# Reading a minibinder's interface with ClpS

ClpS is an adapter protein that delivers substrates to the ATP-dependent Clp protease. The target here came from Actinomycetota and may represent a single domain.

Target sequence: MLERKTDEAIDKPWVTVVWDDPVNLMSYVTFVLRKLFGYSTDKAKELMMQVHTEGKAVVSTGDRDKVEGDVRKLHAAGLWATMQRDS

Starting minibinder, 94 residues: SENLSPEERRREGRAILRQAVRALKRGFRKVMEEIKEEGGDPRAFFEAEFTPADEKFLRYLAREYPELPQAVADRALDELREELKEFVEELEAQ

Here is the predicted structure of the unmutated complex.
């Protein structure tokens, strides 16, 4: 039968943010986004261009544990990444 | 802080330069490895992309760390270029 959504306090999703930096190649950022998150080449290039032109891009969302893991993977790849609540 | 001495600014510039050399080396190696695995031409990529990346970073350093002698940055990036040329040769030999 149909379930009801409750309006109990639901943690807002977290987001992973990649920031522009002067040292990483745009093609390397594109490569990392494809490998870590499975983006198509076109989508990875769009996100990389957003990083380049707007200074940052949201590259993933999820619960805290998932986003913490995503940030760690990005740091291991040498990118500047942070996490924050999506609110 | 904005009150750093010229010596401290030079030291910061050197640290940024070392970080950039490591990041550029990693980026070029990873992308060229993928290109080779996919049947492409890593040398063509290196020849097309290194000079623009080099110039972009040198402009950043000149703007943000003018206290760092340009010759120091030029030498480090020339050494990186030679290391990556050797890496391209290794990939082509595989």

The site combined a target loop bearing P22, V23 and L25 with a helix bearing S27, Y28, F31, R34 and K35. The binder's first helix ran along both, and its second helix met the loop and target S27. All structures were computed, and each mutation's effect was inferred from the predicted interface rather than measured. Each variant was built on, and compared with, the best design so far, called the reference.

## Around the target's hydrophobic loop

F28M replaced a first-helix phenylalanine that rested against target L25. Computationally, this variant bound less favorably than the reference. It could not be placed reliably on the target, so its contacts were unknown, but a flexible methionine may have supported L25 less well than a rigid ring.

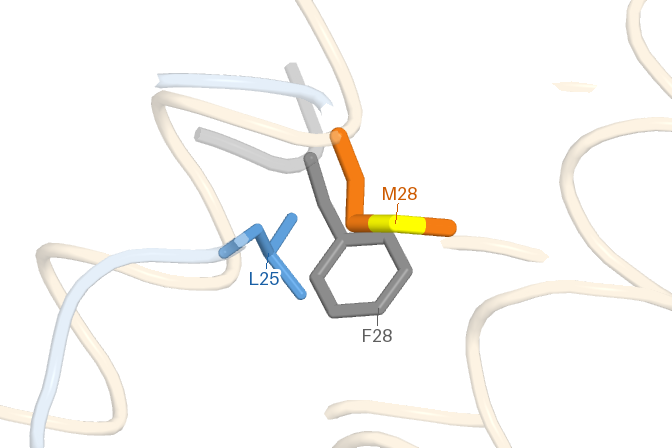
F28M beside target L25, with the old side chain gray, the new one orange and target residues blue. Each close-up shows one of several predicted models, with close polar atoms joined by dashes; the text counts only contacts that most of the models share.

I16F changed a first-helix isoleucine that had no consistent target contact. In the prediction, this form performed better and became the reference. The phenylalanine reached target V23, probably burying more of that nonpolar side chain.

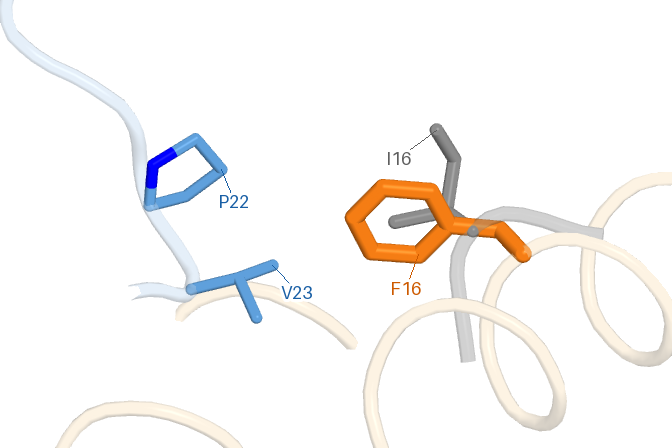
I16F with target P22 and V23.

L24W enlarged a first-helix leucine that touched target V23. The mutation greatly weakened predicted binding. Tryptophan kept that contact and hydrogen-bonded to the V23 backbone, but binder R26 lost its hydrogen bond to the backbone of target A77. The bulky ring may have shifted the helix, at a cost its new bond could not repay.

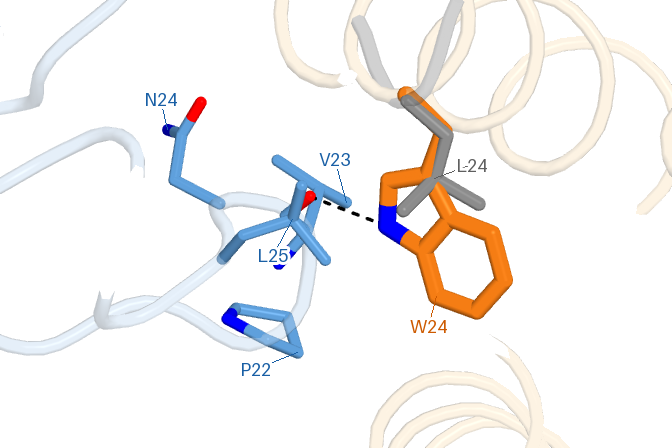
L24W with target P22, V23, N24 and L25.

F57L shortened a second-helix side chain that also lay against target V23. Computationally, this binder bound far more favorably and became the reference, now carrying I16F+F57L. Leucine only grazed V23, so added contact did not explain the gain. Removing the ring may have relieved crowding around the loop.

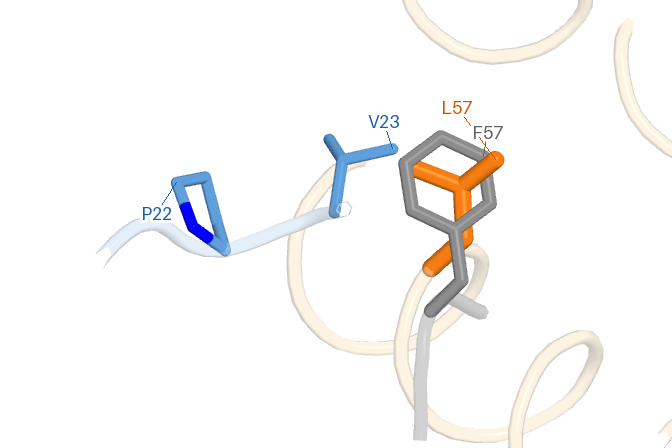
F57L with target P22 and V23.

## Along the binder's first helix

V31I added a methylene group to a valine seated against target S27 and Y28. This form was predicted to perform far worse than the reference. Isoleucine kept both contacts and reached target F31, while binder L24 lost touch with target L25. Even this little extra bulk may have wedged the surfaces apart.

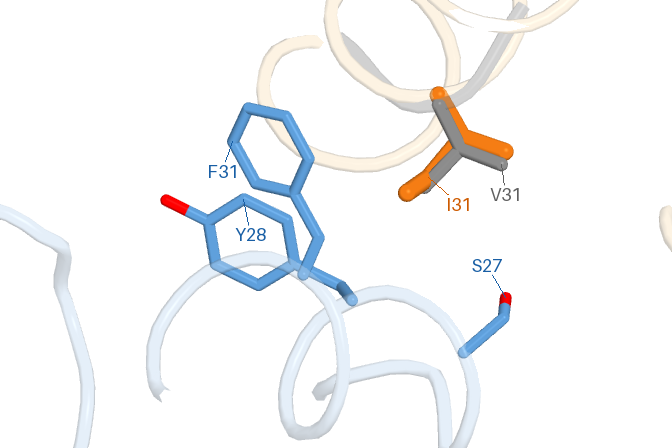
V31I with target S27, Y28 and F31.

A20M lengthened an alanine that touched target V23, and it sharply weakened modelled binding. Methionine still met V23, and the second helix gained contacts, but binder F16, L24 and E34 lost their links to target V23, L25 and K35, respectively. Alanine's small size probably let its neighbors settle against the target.

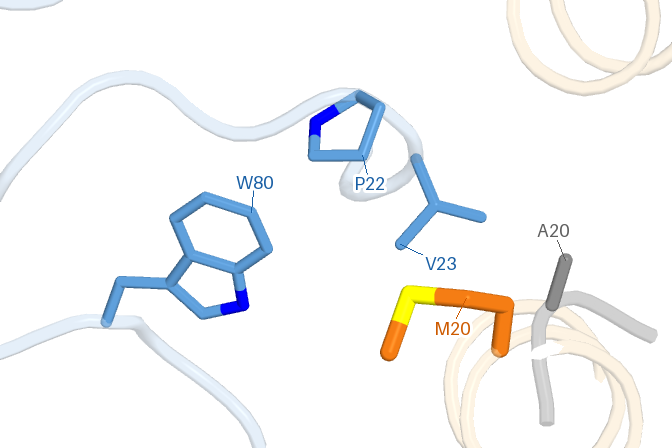
A20M with target P22, V23 and W80.

K30I removed the charge at a position where lysine lay along target Y28 and F31. Computationally, the variant bound comparably to the reference, which was retained. Isoleucine touched only F31, and binder E34 lost its salt bridge to target K35. Gains elsewhere, including binder F16 against target W80, may have compensated.

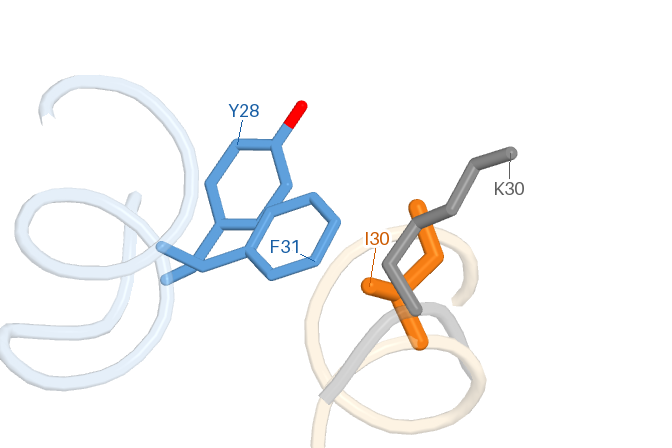
K30I with target Y28 and F31.

## The proline and leucine of the target loop

K56Y replaced a second-helix lysine that leaned on target P22. In the prediction, this form performed far worse than the reference. Tyrosine scarcely reached P22, and binder R26 lost its hydrogen bonds to the backbone of target A76 and A77. The stiff ring perhaps fitted poorly where a flexible chain could bend.

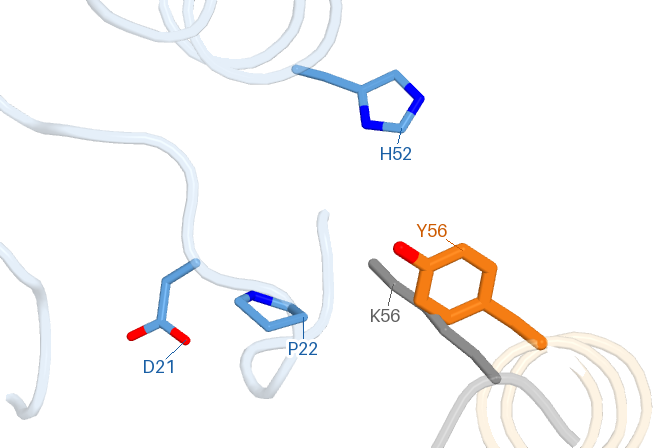
K56Y with target D21, P22 and H52.

L24M changed the binder leucine that now touched both target V23 and L25. It greatly weakened predicted binding. Methionine kept only V23, while binder R26 lost contact with target Y28 and its hydrogen bond to target A76. Leucine's branched shape seemed to matter beyond its hydrophobicity.

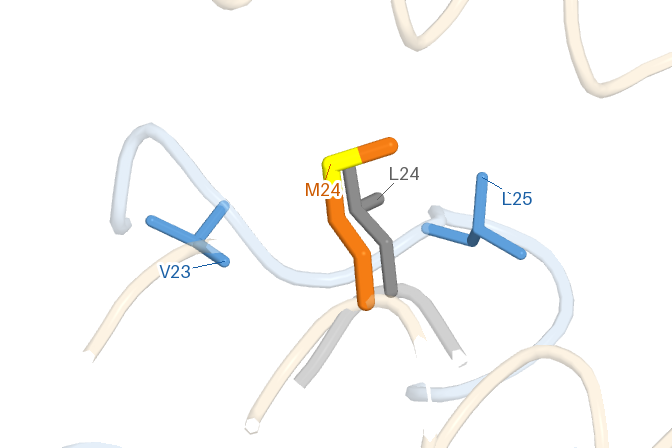
L24M with target V23 and L25.

F28H put a smaller, more polar ring in place of the phenylalanine beside target L25. Computationally, this binder bound less favorably than the reference. Histidine still touched L25, but binder L24 lost target V23 amid other shifts. Together with F28M, this suggested a preference for a large nonpolar ring.

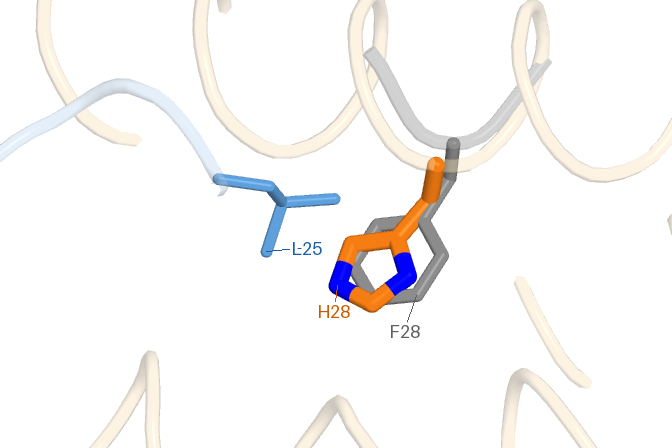
F28H with target L25.

## Against the target helix

V31S made the binder residue facing target S27 and Y28 smaller and polar. This form was predicted to perform far worse than the reference. No dependable arrangement of the complex emerged, though serine would plausibly have left a gap and buried a hydroxyl without a partner.

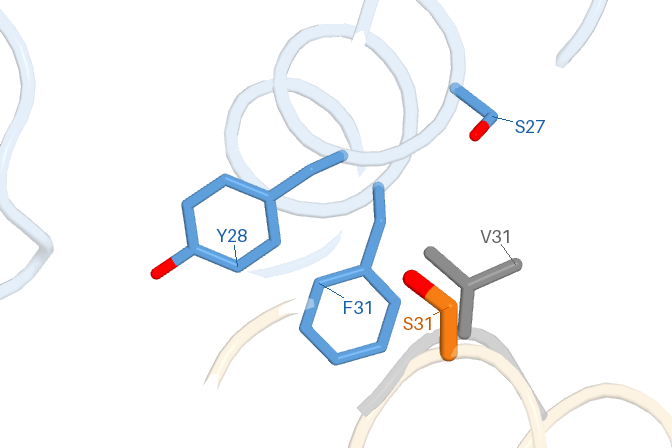
V31S laid onto the earlier design's pose, with target S27, Y28 and F31.

V31H exchanged the same valine, next to target S27 and Y28, for a polar ring. It severely weakened computed binding, and the binder's placement was again uncertain. With isoleucine, serine and histidine all disfavored, the position appeared to need both valine's size and its nonpolar character.

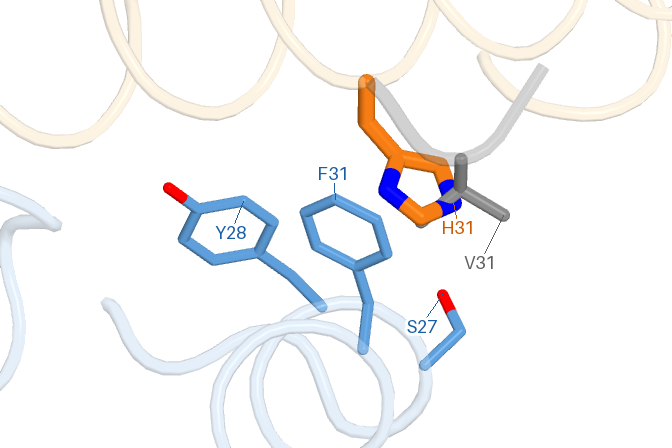
V31H with target S27, Y28 and F31.

## The target loop and its margins

Y60W enlarged a second-helix tyrosine that sat against target P22. Computationally, the variant bound less favorably than the reference. Tryptophan kept that contact and others appeared elsewhere, so the contacts did not explain the decline.

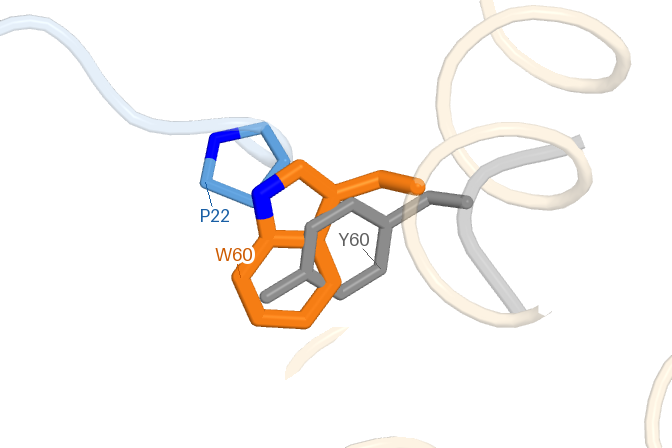
Y60W with target P22.

L24Y introduced an aromatic ring where leucine spanned target V23 and L25. In the prediction, this form performed far worse than the reference. Tyrosine touched both residues, but binder K56 parted from target P22. Like tryptophan and methionine, it probably could not reproduce leucine's fit.

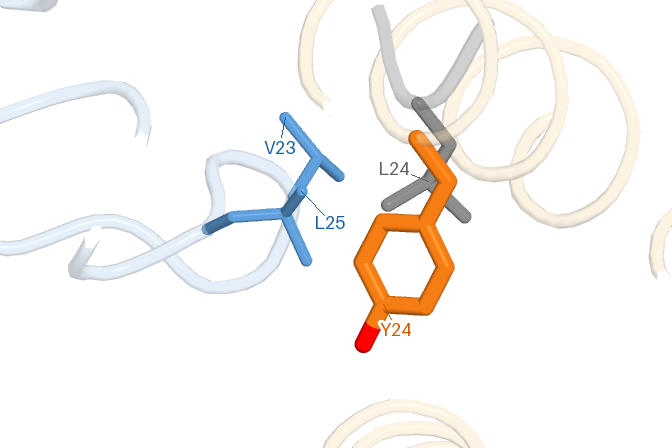
L24Y with target V23 and L25.

A23Q extended a first-helix alanine that only brushed target V23 and N24. It improved predicted binding and was carried into the reference. Glutamine lay against target V23, N24 and G78, and hydrogen-bonded to N24 and the backbone of target A77. Its amide, which can both donate and accept hydrogen bonds, likely suited polar groups beyond alanine's reach.

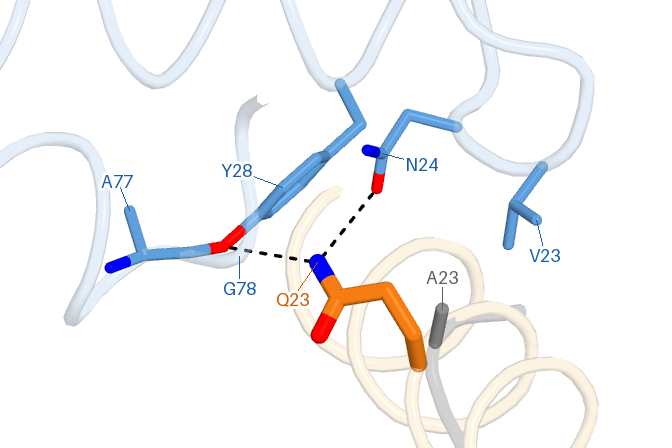
A23Q with target V23, N24, Y28, A77 and G78.

K56R replaced the lysine that touched target P22 and now hydrogen-bonded to the backbone of target D21. Computationally, this binder bound comparably to the reference, so lysine stayed. Arginine preserved both interactions and added a salt bridge to target D20, whose benefit may have been offset by the cost of shedding water.

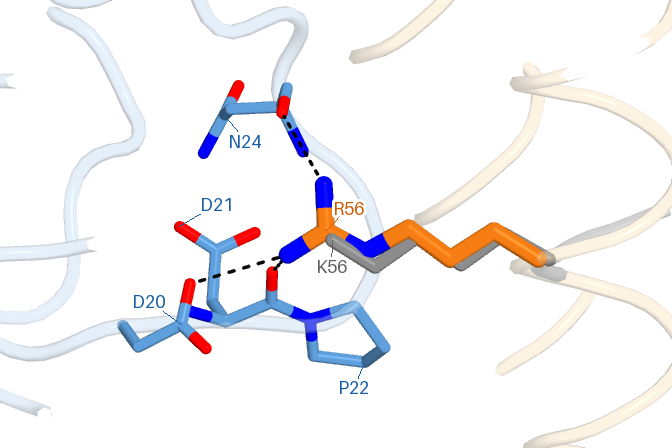
K56R with target D20, D21, P22 and N24.

## The interface as a whole

The best design carried I16F+A23Q+F57L and was predicted to bind far better than the start.

Final sequence: SENLSPEERRREGRAFLRQAVRQLKRGFRKVMEEIKEEGGDPRAFFEAEFTPADEKLLRYLAREYPELPQAVADRALDELREELKEFVEELEAQ

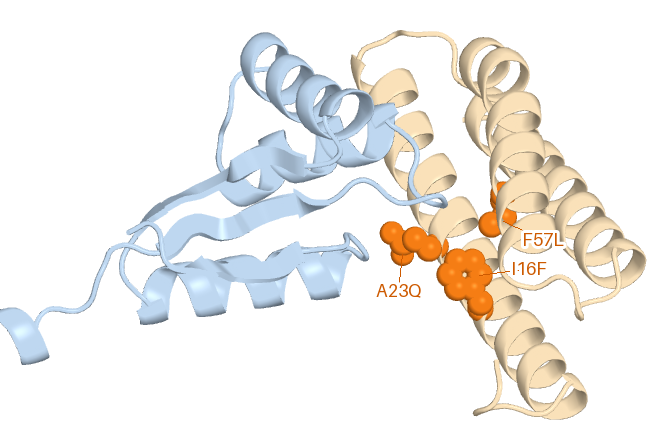
The final complex, with the target pale blue, the binder pale orange and side chains that differ from the start as orange spheres.

The predictions favored a closely fitted nonpolar surface around the target loop: binder F16, A20 and L24 against V23, binder L24, F28 and F45 against L25, and binder Y60 against P22. Size mattered in both directions. Phenylalanine was preferred at binder positions 16 and 28, alanine at 20, leucine at 24 and 57, and valine at 31, facing target S27 and Y28.

Around this core, the favored design used polar side chains. Binder Q23 hydrogen-bonded to target N24 and A77, binder R26 to the backbone of target A76, and binder E34 formed salt bridges with target R34 and K35. Binder position 56 accepted lysine or arginine, and position 30 lysine or isoleucine.

The predictions argued against extra bulk at binder positions 20, 24, 31 and 60, methionine at 24 or 28, polar replacements at 28 or 31, and tyrosine at 56. They favored side chains that fitted the available space, since an added contact alone was a poor guide to the outcome.